User: The target is a putative MarR family transcriptional regulator.

Target sequence: MSDAPETAPSPPPSTPPAPSPPSAPSTPPPPEPPATARDGRLSYAVFQLARAHRARAAAMLRTMNLHPGQELLLMQLFDRDGQTQAELLERVGLDHSTVSKSLRRMQESGLLTREPAAHDRRVMVVSLTDAGRALQEPIAEMWRTLERISVRDLAPDQVEAFTAWAYVVERSVREDGR

Starting minibinder: LSDDALDNIYLAVLEYDRYDAAHDIDDGTDEQIIAALRSPEMSPFTRSIYDKVLADPEFREVFLDWAR

Structure prediction before any mutation:
Amino acid sequence: MSDAPETAPSPPPSTPPAPSPPSAPSTPPPPEPPATARDGRLSYAVFQLARAHRARAAAMLRTMNLHPGQELLLMQLFDRDGQTQAELLERVGLDHSTVSKSLRRMQESGLLTREPAAHDRRVMVVSLTDAGRALQEPIAEMWRTLERISVRDLAPDQVEAFTAWAYVVERSVREDGR
Amino acid sequence: LSDDALDNIYLAVLEYDRYDAAHDIDDGTDEQIIAALRSPEMSPFTRSIYDKVLADPEFREVFLDWAR
């Protein structure tokens, strides 16, 4: 599982549109960043966006009796059941301690099972129960709801541009100091 | 609870998960989980969550639910 092209550069967007302000009635101006972040306005905005988005997702997960991070593991299993714990860890971007604890809790709650692989008892295979699979639609609805909230004051071309720009910024941050 | 409170809880639980694993706590009592927030191994942010856990029952309930 290591065969992503390691050096294929994305071309920079040749002329990404600047986000336009919404044409709806005015929204409150964004708060000024703290003085120490004044020269890092984009970076501070990304930090604040991530907090708000994460918090809203956590609130919706709570209504499903899920803890943050559990949905990410379930989503991997919805796409391919019977993955090893190592495969899940590689795909979800959570650290080992969080993955291990989340799997234990979901097993205790009856959402999944963990069994040693037949050929290597140190390898744990993770499989959904019927209860775990039943969470697929509620979790999909959570993503749809979060999307509707997030894009409420954006035009479709602004959503497309923002999504592209977000991936560009993410890659720049991940690749620094390689 | 506010969005900021939920995010603060989430971040503290991530630190607790690492602490839990490092100390092989497994199934810690609520008292052990709360006491861990005062560990010098926790960031100043996570240590600051201790006062909110003591003062606010709803904050404490959510924190413990996620940390267990």

Advisor: All structures and binding effects discussed here are computed, not measured.

User: What does D17N do to the binder?

Advisor: It is predicted to improve binding and becomes the running best. In the binder's first helix, D17 hydrogen-bonds to target T98 and forms a salt bridge with K101. Neutral N17 hydrogen-bonds to both, suggesting that this site needs no negative charge.

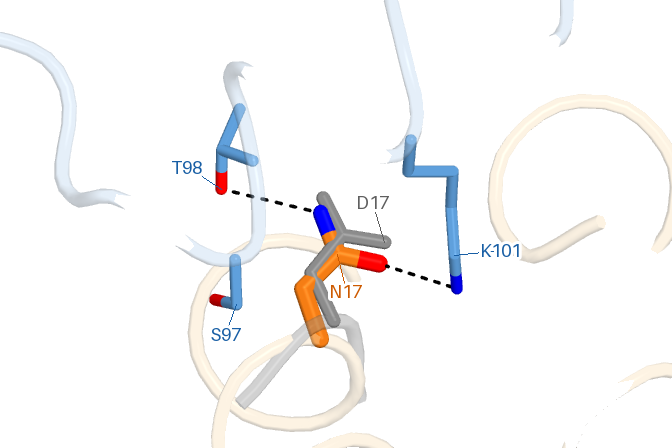
D17N beside target S97, T98 and K101, with the old side chain gray, the new one orange and target residues blue. Only one of the repeated predictions is pictured each time, with dashes for its possible hydrogen bonds; the text follows the consensus of the predictions, so the two can differ.

User: What about D4L?

Advisor: Predicted binding is about the same, so D4 stays. Near the start of the first helix, a salt bridge to target R51 gives way to leucine resting against that arginine, apparently an even trade.

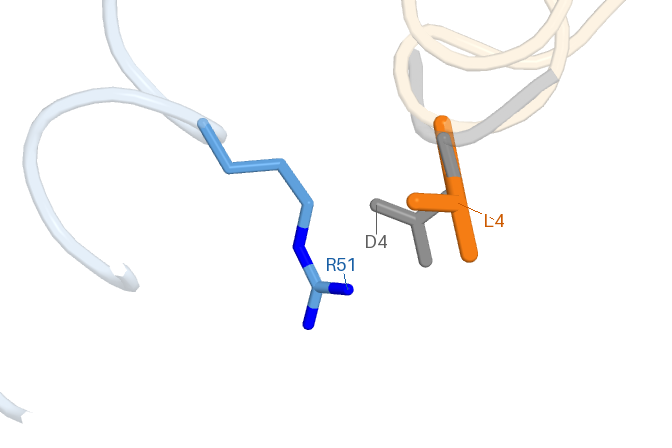
D4L beside target R51.

User: And R18V?

Advisor: This variant is expected to be a far weaker binder and is dropped. R18 reaches from the first helix to lie against target D95 and form a salt bridge. Short, uncharged valine only grazes target D95 and S97, so lost reach and charge probably explain the result.

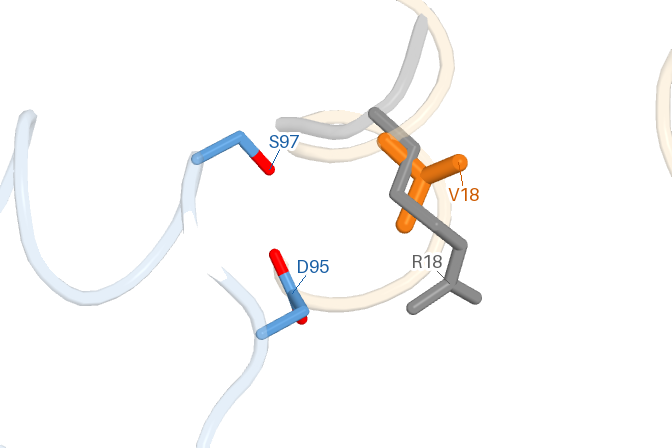
R18V with target D95 and S97.

User: How do D7Y, N17Y and F59Y fare together?

Advisor: They are predicted to impair binding and are not kept. In the first helix, Y7 touches target R51 and R54 without aspartate's salt bridges, while Y17 touches target T98 and K101 without asparagine's hydrogen bonds. Position 59, in the fourth helix, has no lasting target contact either way. The lost polar bonds are a plausible cause, but no mutation can be singled out.

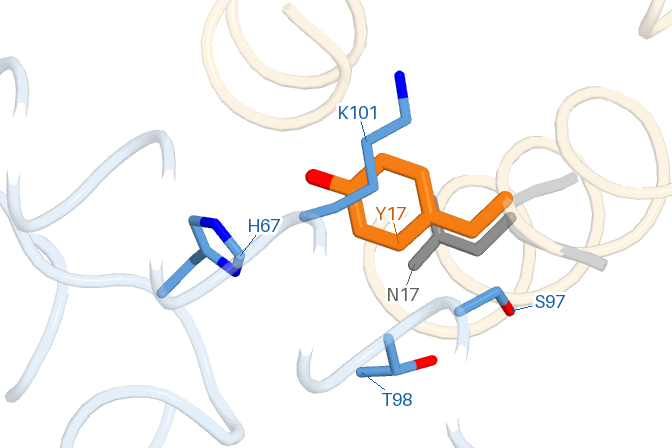
N17Y with target H67, S97, T98 and K101.

User: What happens with Y16W?

Advisor: Binding is expected to change little, and Y16 remains. Either ring at this first-helix position only brushes target K101. A salt bridge appears between binder D26 and target R104, without evident benefit.

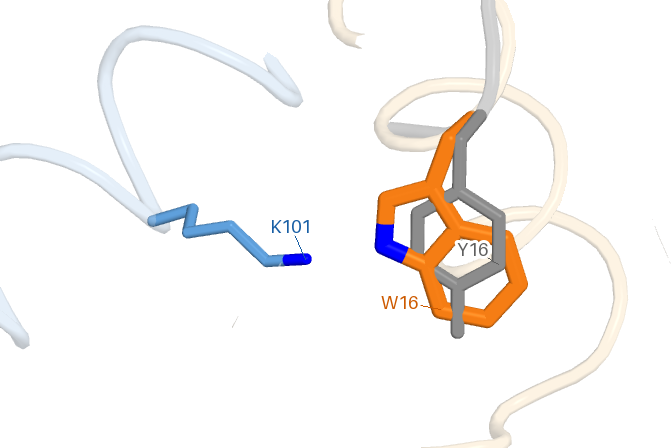
Y16W near target K101.

User: And D3E?

Advisor: The variant is expected to be a stronger binder and is the new running best. At the start of the first helix, E3 preserves the contact with target A55 and the salt bridge to R56, and now also lies against R56. Glutamate's extra methylene probably allows a closer fit with the same charge.

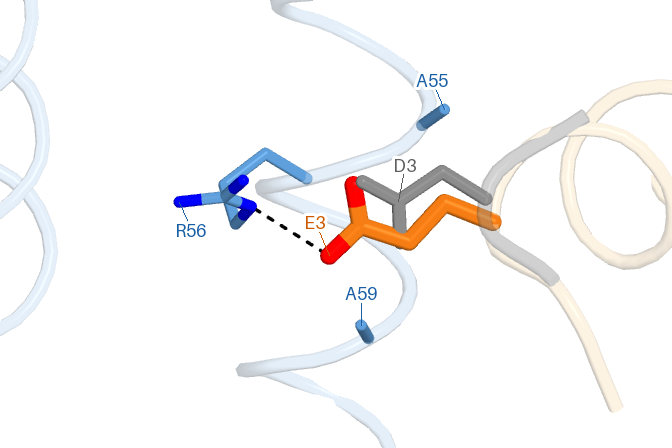
D3E with target A55, R56 and A59.

User: What about L6Q, N8T and L14N?

Advisor: Together they are predicted to impair binding greatly, so the running best stands. Along the first helix, L6 sits against target A58 and A59, and L14 against target T98, but their polar replacements make only faint contact. T8 also loses the hydrogen bond from N8 to target R51. Poorer nonpolar packing may contribute, though the effects cannot be separated.

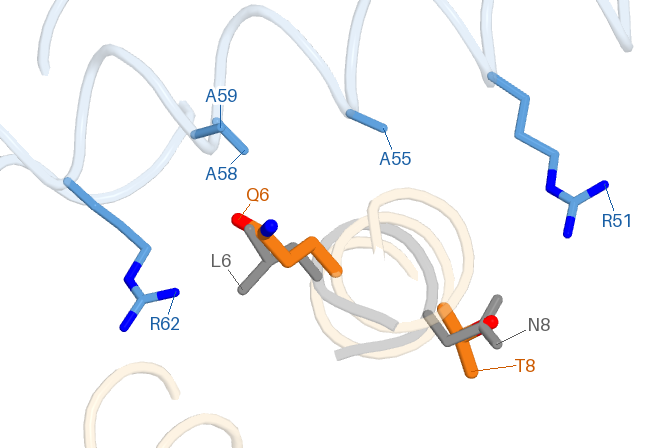
L6Q and N8T with target R51, A55, A58, A59 and R62.

User: What does L11Q do?

Advisor: It leaves predicted binding essentially unchanged and is not adopted. L11, in the first helix, only skims target R51 and R54, and glutamine likewise skims R54, so there seems to be little contact to lose.

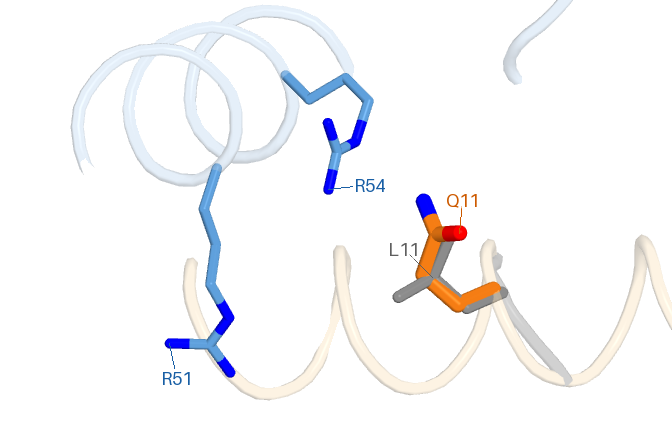
L11Q near target R51 and R54.

User: How does Y10W fare?

Advisor: A much weaker binder is expected, and Y10 stays. Midway along the first helix, tyrosine rests against target R54 and P68, whereas tryptophan holds only P68. Binder D4 and R18 lose their salt bridges to target R51 and D95, while binder D20 and A21 gain contacts with target S97 and H96. The larger ring may be shifting the helix.

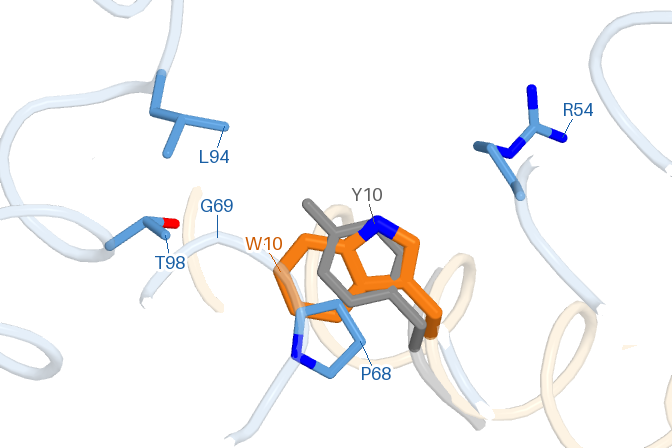
Y10W with target R54, P68, G69, L94 and T98.

User: And Y10M?

Advisor: This is also predicted to impair binding severely and is discarded. Methionine still meets target R54 and P68, so its own contacts do not explain the drop. Binder L6, D7 and N17 lose contact with target A58, A55 and S97, respectively, hinting that a flexible chain seats the helix differently from tyrosine.

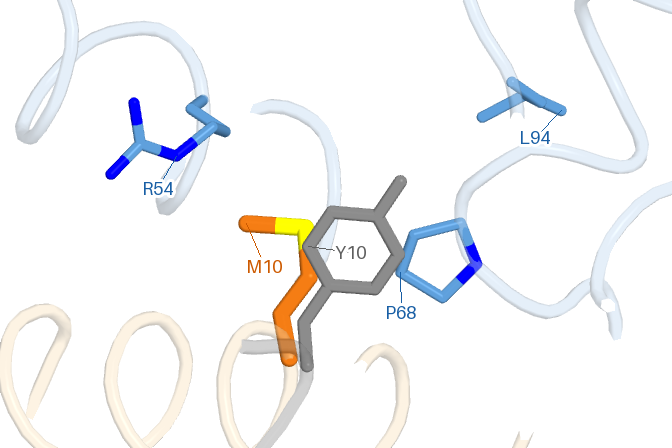
Y10M with target R54, P68 and L94.

User: What about combining D4L, N8D and Y10W?

Advisor: The combination is predicted to improve binding, and all three mutations enter the running best. L4 leans on target R51, and D8 turns a hydrogen bond with that arginine into a salt bridge, while positions 4 and 7 give up theirs. W10 lies against target P68 and T98, and binder D7 gains packing against target R54.

Alone, D4L is neutral and Y10W strongly unfavorable. The rearrangement around R51 may accommodate tryptophan, but N8D has not been tried alone and cannot take the credit.

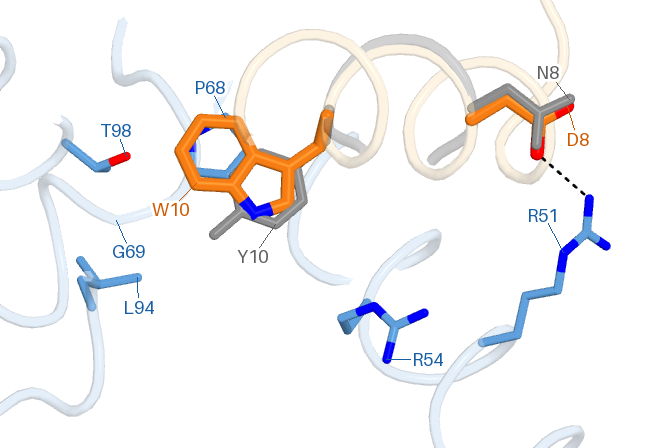
Y10W and N8D with target R51, R54, P68 and T98.

User: What do L11Q and G28P do together?

Advisor: They are expected to make a stronger binder, and both are carried forward. Q11 remains at the fringe of target R54, and loop position 28 has no persistent target contact, although binder N17 regains packing against target S97. Proline might stiffen the loop, but the mutated residues' contacts do not explain the gain, and neither mutation is isolated in this background.

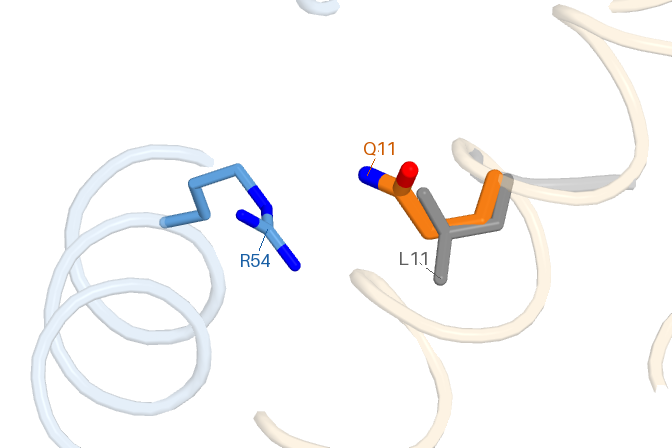
L11Q beside target R54.

User: How about L4V, L6V and N17Q?

Advisor: This set is predicted to impair binding sharply and is rejected. The shorter valines reach less: V4 hardly meets target R51, and V6 keeps target A58 but loses A59 and R62. Q17 still hydrogen-bonds to target T98, but no longer to S97 or K101. Side-chain length may matter at any of these sites.

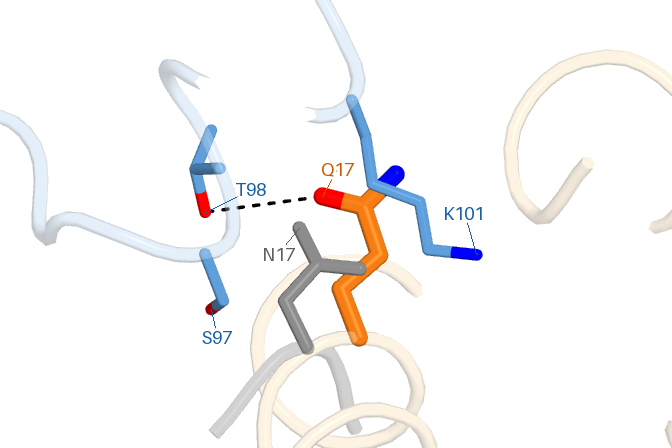
N17Q with target S97, T98 and K101.

User: And D7Q, N17Q and R68D?

Advisor: The variant is expected to be a far weaker binder, leaving the running best unchanged. Q7 lacks the salt bridge to target R54, and Q17 retains only its hydrogen bond to target T98. At the binder's tail, D68 loses the backbone hydrogen bond to target R104 and just brushes R105. N17Q again accompanies a large drop, but is not isolated.

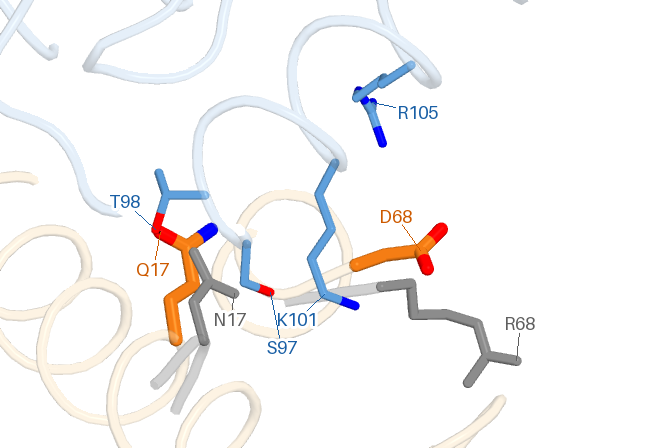
N17Q and R68D with target S97, T98, K101 and R105.

User: What happens with E3D, D7Y and N17Y?

Advisor: They are predicted to impair binding greatly, and none is kept. In the running best, E3 and D7 form salt bridges with target R56 and R54, and N17 bonds to target S97, T98 and K101. The variant cannot be placed reliably on the target, so its own contacts are unknown.

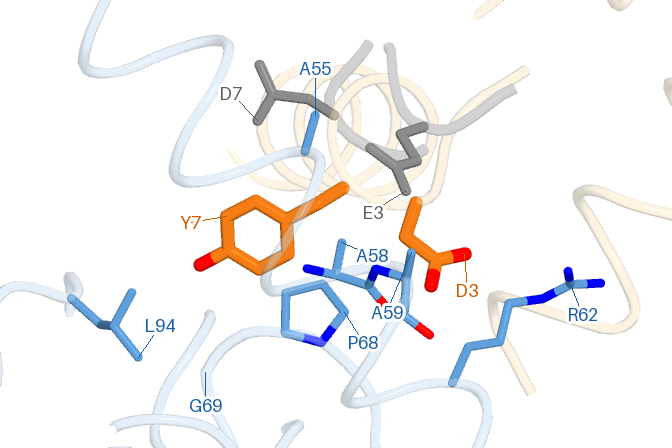
D7Y and E3D laid onto the earlier design's pose, near target A55, A58, A59, R62 and P68.

User: What about L6Y, D7M and Y16Q?

Advisor: A much weaker binder is expected, so these are set aside. Y6 covers target A58, A59 and R62 as leucine does, and Q16 loses a marginal contact with target K101. M7 stays against target R54 and A55 but cannot form the salt bridge. That is the clearest loss, although tyrosine's bulk could also contribute.

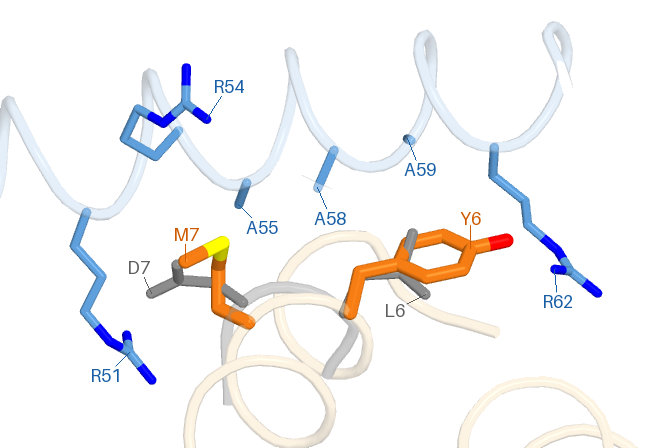
L6Y and D7M with target R54, A55, A58, A59 and R62.

User: And L6T?

Advisor: It is predicted to impair binding, so L6 stays. Leucine spans target A58, A59 and R62, while threonine scarcely reaches A58. The alanine methyl groups and arginine's hydrocarbon stem probably suit a longer, nonpolar partner.

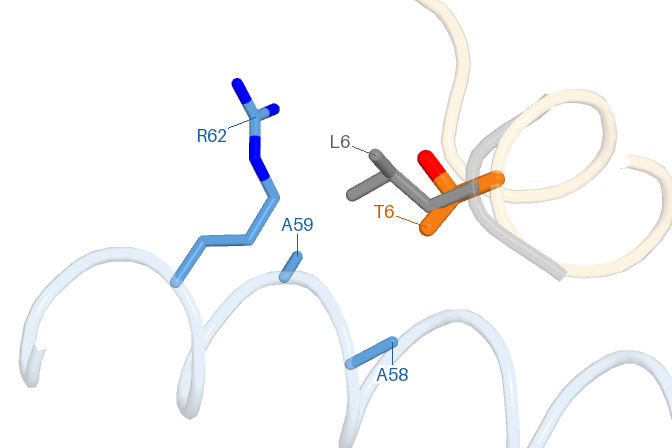
L6T with target A58, A59 and R62.

User: Which design is best overall?

Advisor: The one carrying D3E, D4L, N8D, Y10W, L11Q, D17N and G28P. It is expected to be a far stronger binder than the starting design, and its interface is modelled with confidence.

Final sequence: LSELALDDIWQAVLEYNRYDAAHDIDDPTDEQIIAALRSPEMSPFTRSIYDKVLADPEFREVFLDWAR

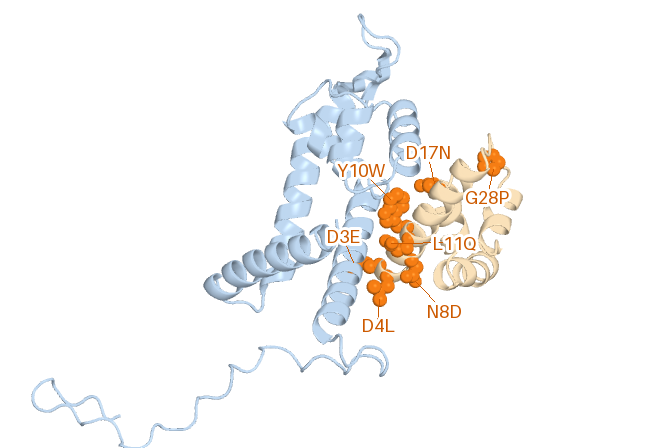
The whole final complex, with the target pale blue, the binder pale orange and side chains that differ from the start as orange spheres.

User: What does this target want from a binder?

Advisor: The predictions favor a first helix that complements a largely positive surface and covers its nonpolar patches. Single mutations support glutamate at binder position 3 for target R56, leucine at 6 for target A58, A59 and R62, asparagine at 17 for target S97, T98 and K101, and arginine at 18 for the target's acidic D95.

Combined mutations suggest aspartates at binder positions 7 and 8, facing target R54 and R51. Position 10 appears to need an aromatic ring against target P68, with tryptophan favored only alongside L4 and D8. The binder's fourth helix adds contacts that no variant probes directly: E58 with target R62, D65 with target H67 and R105, and W66 with target H67 and P68.

The predictions disfavor short or polar residues at binder position 6, methionine at 10 and valine at 18. Less certainly, because other mutations accompany them, they also disfavor removing the charge at 7 or putting anything larger than asparagine at 17.